The target was a response regulator from Myxococcaceae, possibly a single domain of it.

Target sequence: MPTRMLIVEDEASLRWALNRYFTLRGYEVICAENIAEALETVSVAKTPFHVVLTDLHFEGRSCEDGLELVKCLKPLMPQLRFILLTASLEEDLRERARTAGVDVALVKPQRLPTLESYIAAFTSPAQLSAPESMPAAS

Starting minibinder sequence: MRPLSDQETAIASYAFVAQHGMGGDPERLAREFVASIPPSARAKAREVLREVRDNGPKKAFFQSVIDALA

All structures and binding effects described here were computed, and none was measured.

It seemed from the prediction that I11->E, placed in the starting binder, was favorable to binding. In helix 1, isoleucine had rested against the target's Y21, L24 and R25. Glutamate kept all three contacts and added a salt bridge to R25, probably because its carbon stem could still pack while its charged tip reached the arginine. Elsewhere, binder E51 gained a hydrogen bond to target W16, and binder A15 lost touch with target Y21. This design became the current lead.

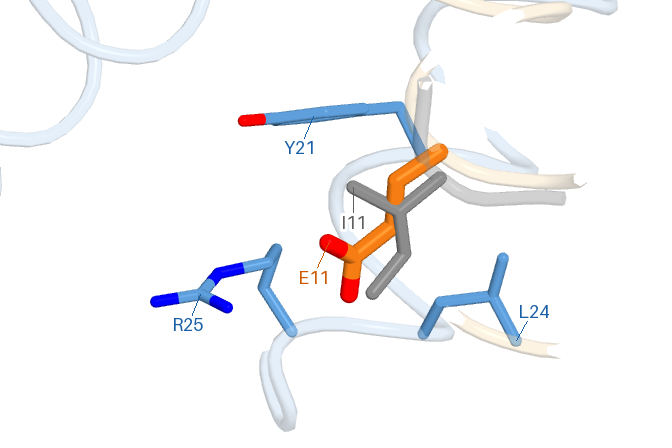
I11->E beside target Y21, L24 and R25, with the old side chain in gray, the new one in orange and target residues in blue. Dashes in these pictures mark polar contacts in a single prediction; the text counts only contacts that most of the models share.

Our model estimated that A15->W/E51->W greatly diminished binding. In the current lead, A15 sat against target L112, while E51, in helix 3, packed on and hydrogen-bonded to target W16 and formed a salt bridge with R20. The variant could not be placed reliably on the target. Crowding at position 15 or the loss of charge at 51 could have been responsible. Both mutations were dropped.

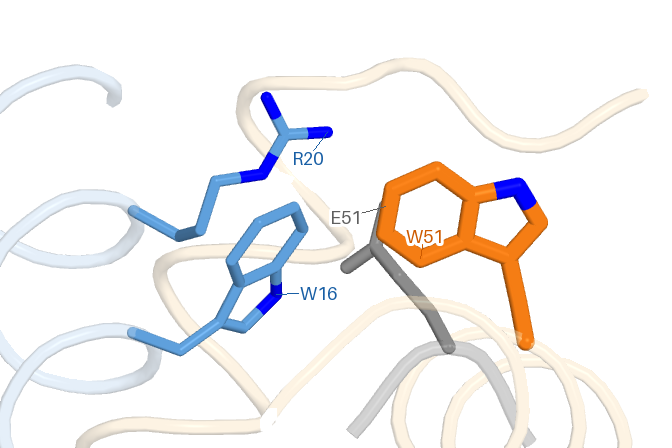
E51->W near target W16 and R20, with the variant overlaid on the earlier pose.

The modelled interface after F62->Y was plausibly as stable as before. Phenylalanine in helix 4 had packed against target S13, whereas tyrosine only grazed it, and the backbone of binder P57 lost its hydrogen bond to that serine. Neither contact appeared decisive, and the current lead kept F62.

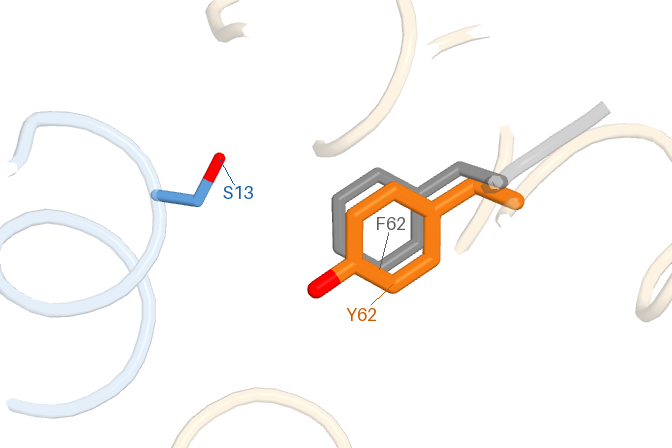
F62->Y beside target S13.

When we introduced E11->D/E51->Y, the prediction was much looser binding, and no dependable pose emerged. Aspartate is one carbon shorter than glutamate and may have struggled to reach target R25 while packing on Y21 and L24. Tyrosine could not replace the salt bridge from binder E51 to target R20. The two effects could not be separated, and the pair was discarded.

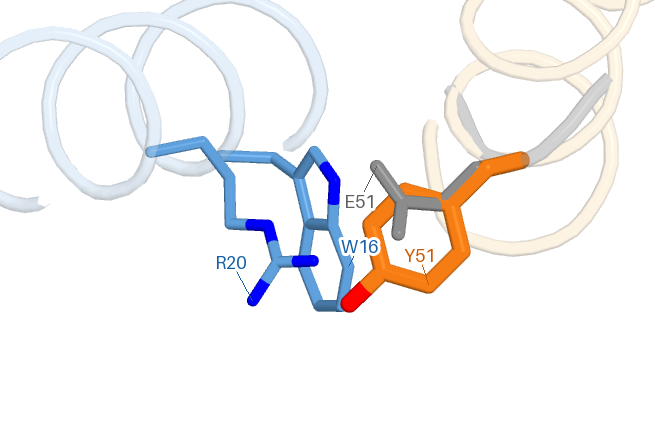
E51->Y near target W16 and R20, with the variant superimposed on the earlier pose.

For predicted binding to the target, V52->L/N55->K was very harmful. In helix 3, valine had brushed target S13 and W16, but leucine made no lasting contact. Lysine packed on W16 as asparagine had. The binder also lost the packing of E11 on target R25 and the hydrogen bonds from E51 to W16 and from P57 to S13. The disturbance thus spread beyond the mutated positions, and neither change was kept.

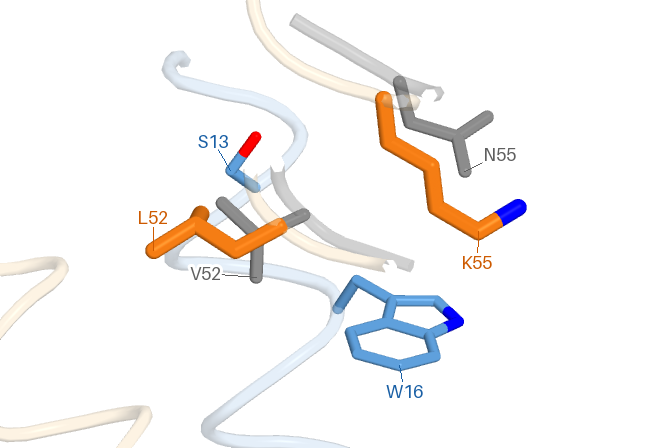
V52->L/N55->K near target S13 and W16, with the old binder overlaid on the new pose.

G56->P, placed in the current lead, seemed strongly unfavorable to computed binding. The glycine, in the loop after helix 3, had lightly touched target A12 and S13, and proline held neither. Binder V52 gained packing on target W16, but N55 lost it, and the hydrogen bonds from E51 and P57 disappeared. Proline allows far fewer backbone shapes than glycine, so it may have distorted the loop. G56 stayed.

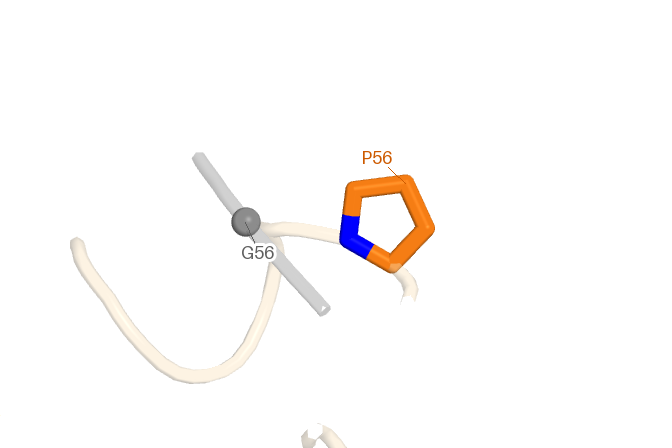
G56->P, with the old binder overlaid on the new pose and no target residue near enough to draw.

Our model estimated that E11->N/Y14->F sharply diminished binding. Asparagine still touched target Y21 and L24 but lost R25, salt bridge included. In helix 1, Y14 had lain across target A17, R20, Y21 and L24 and hydrogen-bonded to R20. Phenylalanine lacked that bond and lay on W16, R20 and Y21 instead. Binder V48 and V52 gained packing on W16, but hydrogen bonds from Q7, E51 and P57 were lost. Either mutation could have done the damage, and both were rejected.

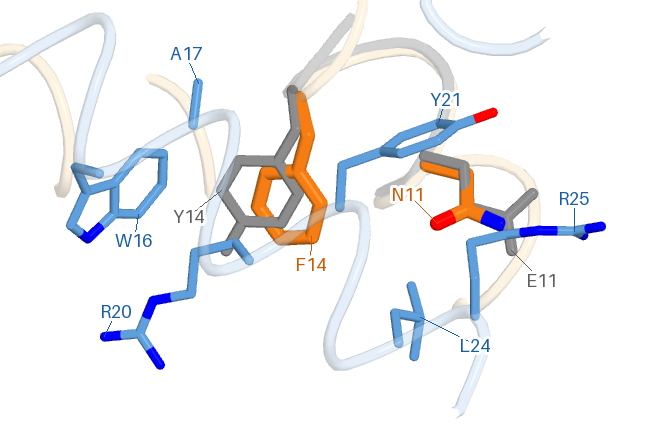
E11->N/Y14->F among target W16, A17, R20, Y21, L24 and R25.

The predicted interface after M22->G was plausibly far less stable. From helix 1, methionine had reached target L14 and the loop residues K108, P109 and Q110. Glycine offered nothing in its place, and the binder shifted. Its M1 met target P113, E116 and S117, while Q7 lost its hydrogen bond to the backbone of target L24 and E11 lost its salt bridge. M22 therefore looked like an anchor and was retained.

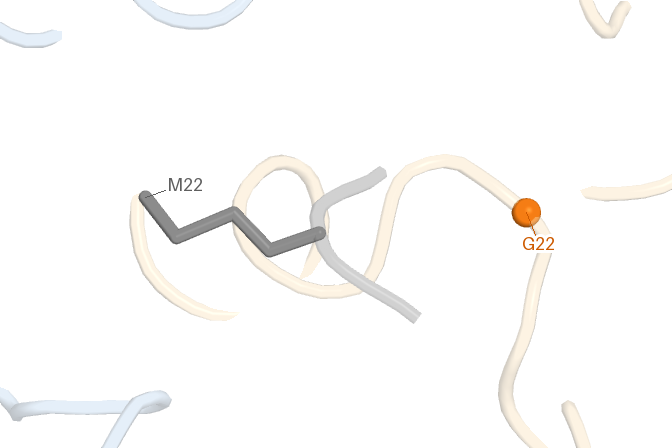
M22->G, with the old binder superimposed on the new pose and no target residue within drawing range.

When we introduced V52->F, the model showed tighter binding. Where valine had only skimmed target S13 and W16, phenylalanine packed against both and against A17. Its broad, nonpolar ring probably covered surface that the smaller side chain could not. Binder A15 also regained contact with target Y21. The gain came even though binder Y14 and E51 lost their polar contacts with target R20, suggesting that these were expendable. This design became the current lead.

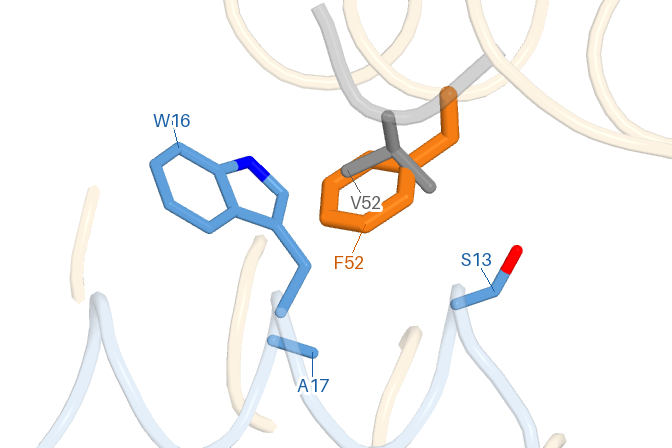
V52->F beside target S13, W16 and A17.

For computed binding to the target, A15->D was inconsequential. Alanine had packed on target Y21 and L112. Aspartate exchanged Y21 for R111, with which it formed a salt bridge, and hydrogen-bonded to the backbone of L112. Binder K58 also paired with the target's E11. However, binder Q7 lost its hydrogen bond, and Y14 and A18 lost packing on target A17 and L18, respectively. Gains and losses may have cancelled, and the current lead stood.

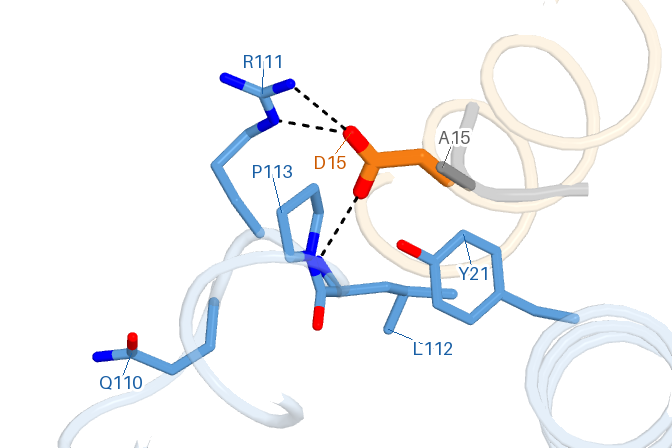
A15->D near target Y21, Q110, R111, L112 and P113.

It seemed that S5->T, placed in the current lead, made little difference to predicted binding. Neither serine nor threonine at this loop position made sustained contact with the target, so the extra methyl group presumably had nothing to act on. The mutation was not adopted.

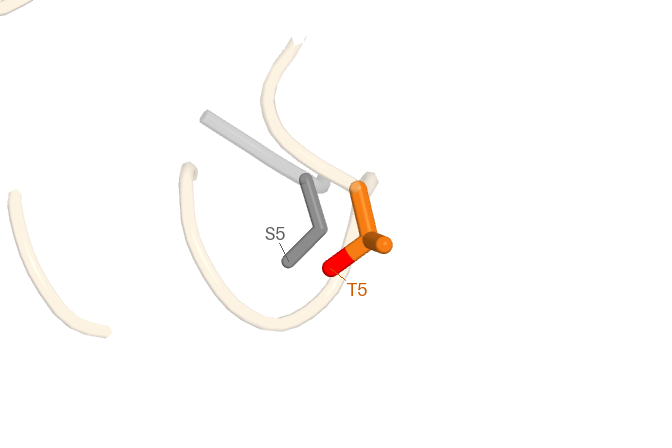
S5->T, with no target residue close enough to show.

Our model estimated that F52->H diminished binding by a large margin. Histidine still packed on target S13 and W16 but no longer on A17, and the binder moved. In helix 1, Q7 and E11 lost contacts with target L24, and A15 with Y21. A smaller, more polar ring was apparently a poor substitute on this patch, so F52 remained.

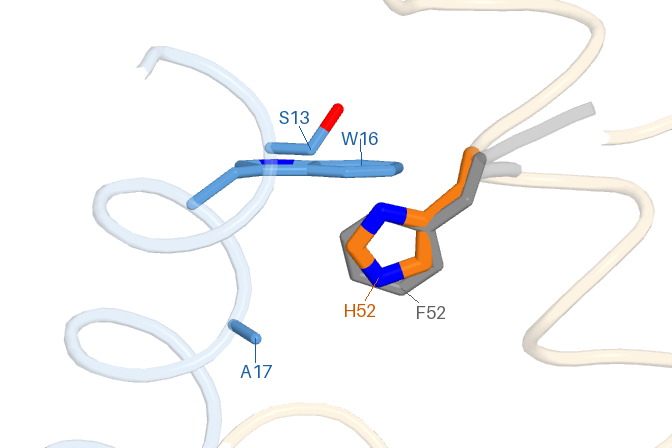
F52->H beside target S13, W16 and A17.

The computed interface after G21->A was plausibly about as stable as before. Glycine in helix 1 had scarcely reached target L14, and alanine packed against it. Meanwhile, binder Y14 lost target A17 and binder A18 lost target L18. One methyl group perhaps added too little to matter, and the current lead was unchanged.

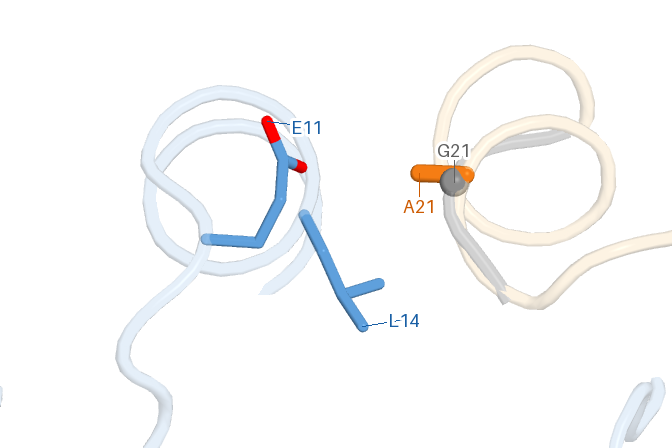
G21->A near target E11 and L14.

When we introduced A18->K, the model pointed to far looser binding and found no trustworthy pose. This helix 1 alanine had nestled against target L18 and L112. A long, charged side chain probably could neither fit between the leucines nor stay hydrated there. A18 was kept.

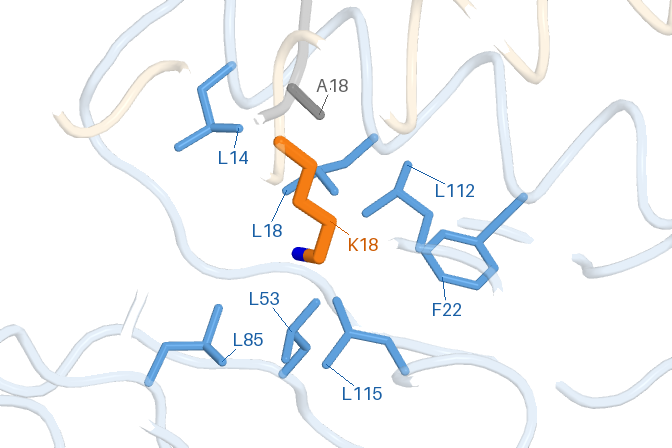
A18->K among target L14, L18, F22, L53, L85, L112 and L115, with the variant overlaid on the earlier pose.

For predicted binding to the target, A15->D/G21->F was beneficial. Aspartate again formed a salt bridge with target R111 and a hydrogen bond to the backbone of L112. Phenylalanine spread across the target's E11, S13 and L14, where glycine had hardly made contact, although binder A18 lost target L18. Since A15->D alone had been neutral, the ring likely made the difference, but it was never tried without D15. Both mutations entered the current lead.

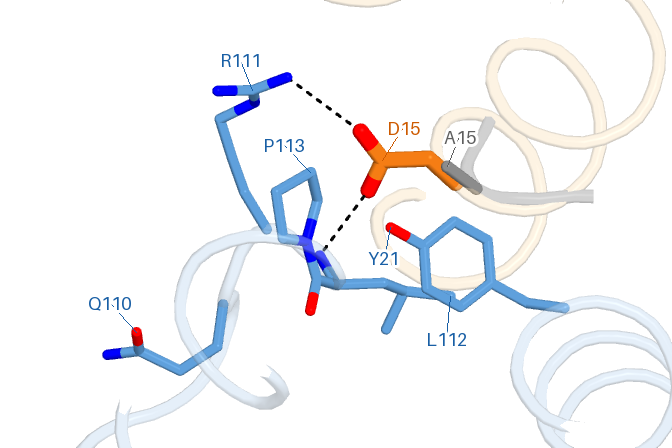
A15->D beside target Y21, Q110, R111, L112 and P113.

Y14->K/F21->A, placed in the current lead, seemed highly unfavorable to modelled binding. Lysine kept target R20 and Y21 but lost A17 and L24, and it brought a positive charge near R20. Alanine touched target S13 and L14 but not the target's E11. Hydrogen bonds from binder Q7 and E51 vanished, as did the packing of F52 on S13. Two rings were removed at once, so neither could be singled out, and the pair was set aside.

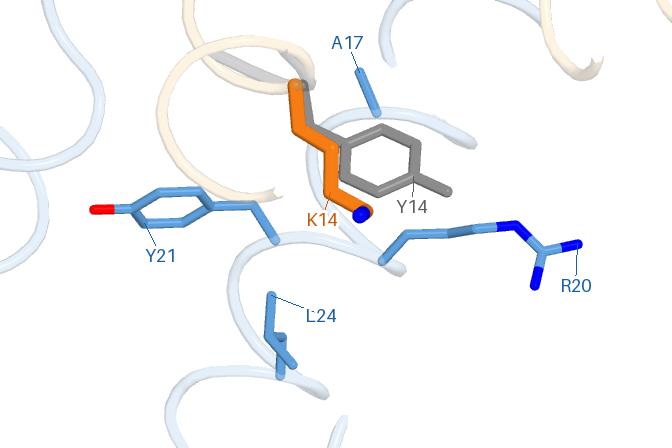
Y14->K near target A17, R20, Y21 and L24.

The best design overall carried I11->E/A15->D/G21->F/V52->F. It had a confidently modelled interface and was predicted to bind far better than the starting binder.

Final sequence: MRPLSDQETAEASYDFVAQHFMGGDPERLAREFVASIPPSARAKAREVLREFRDNGPKKAFFQSVIDALA

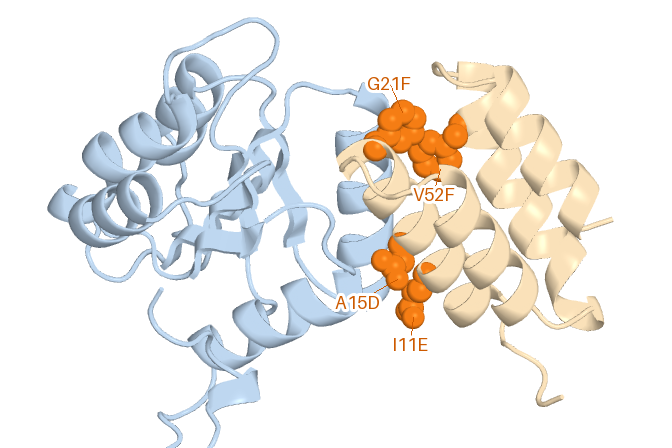
The final complex, with the target in pale blue, the binder in pale orange and side chains that differ from the start as orange spheres.

Against this target, the predictions favored a binder whose helix 1 carried most of the interface, supported by helix 3. They favored a small residue at binder position 18 against target L112, a long nonpolar one at 22 reaching L14 and K108 to Q110, and phenylalanines at 21 and 52 covering the target's surface from E11 to A17. Glutamate at binder position 11 suited target R25, while aspartate at 15 paired with R111 but brought no clear gain alone. Binder Y14 and E51 appeared worth keeping, though they were only replaced in double mutants.

The predictions disfavored lysine at binder position 18, glycine at 22, histidine at 52 and proline at 56. Shorter polar residues at 11, tryptophan at 15, aromatic residues at 51 and V52->L/N55->K also fared poorly, but only in pairs. Conservative changes at positions 5 and 62 offered no predicted benefit.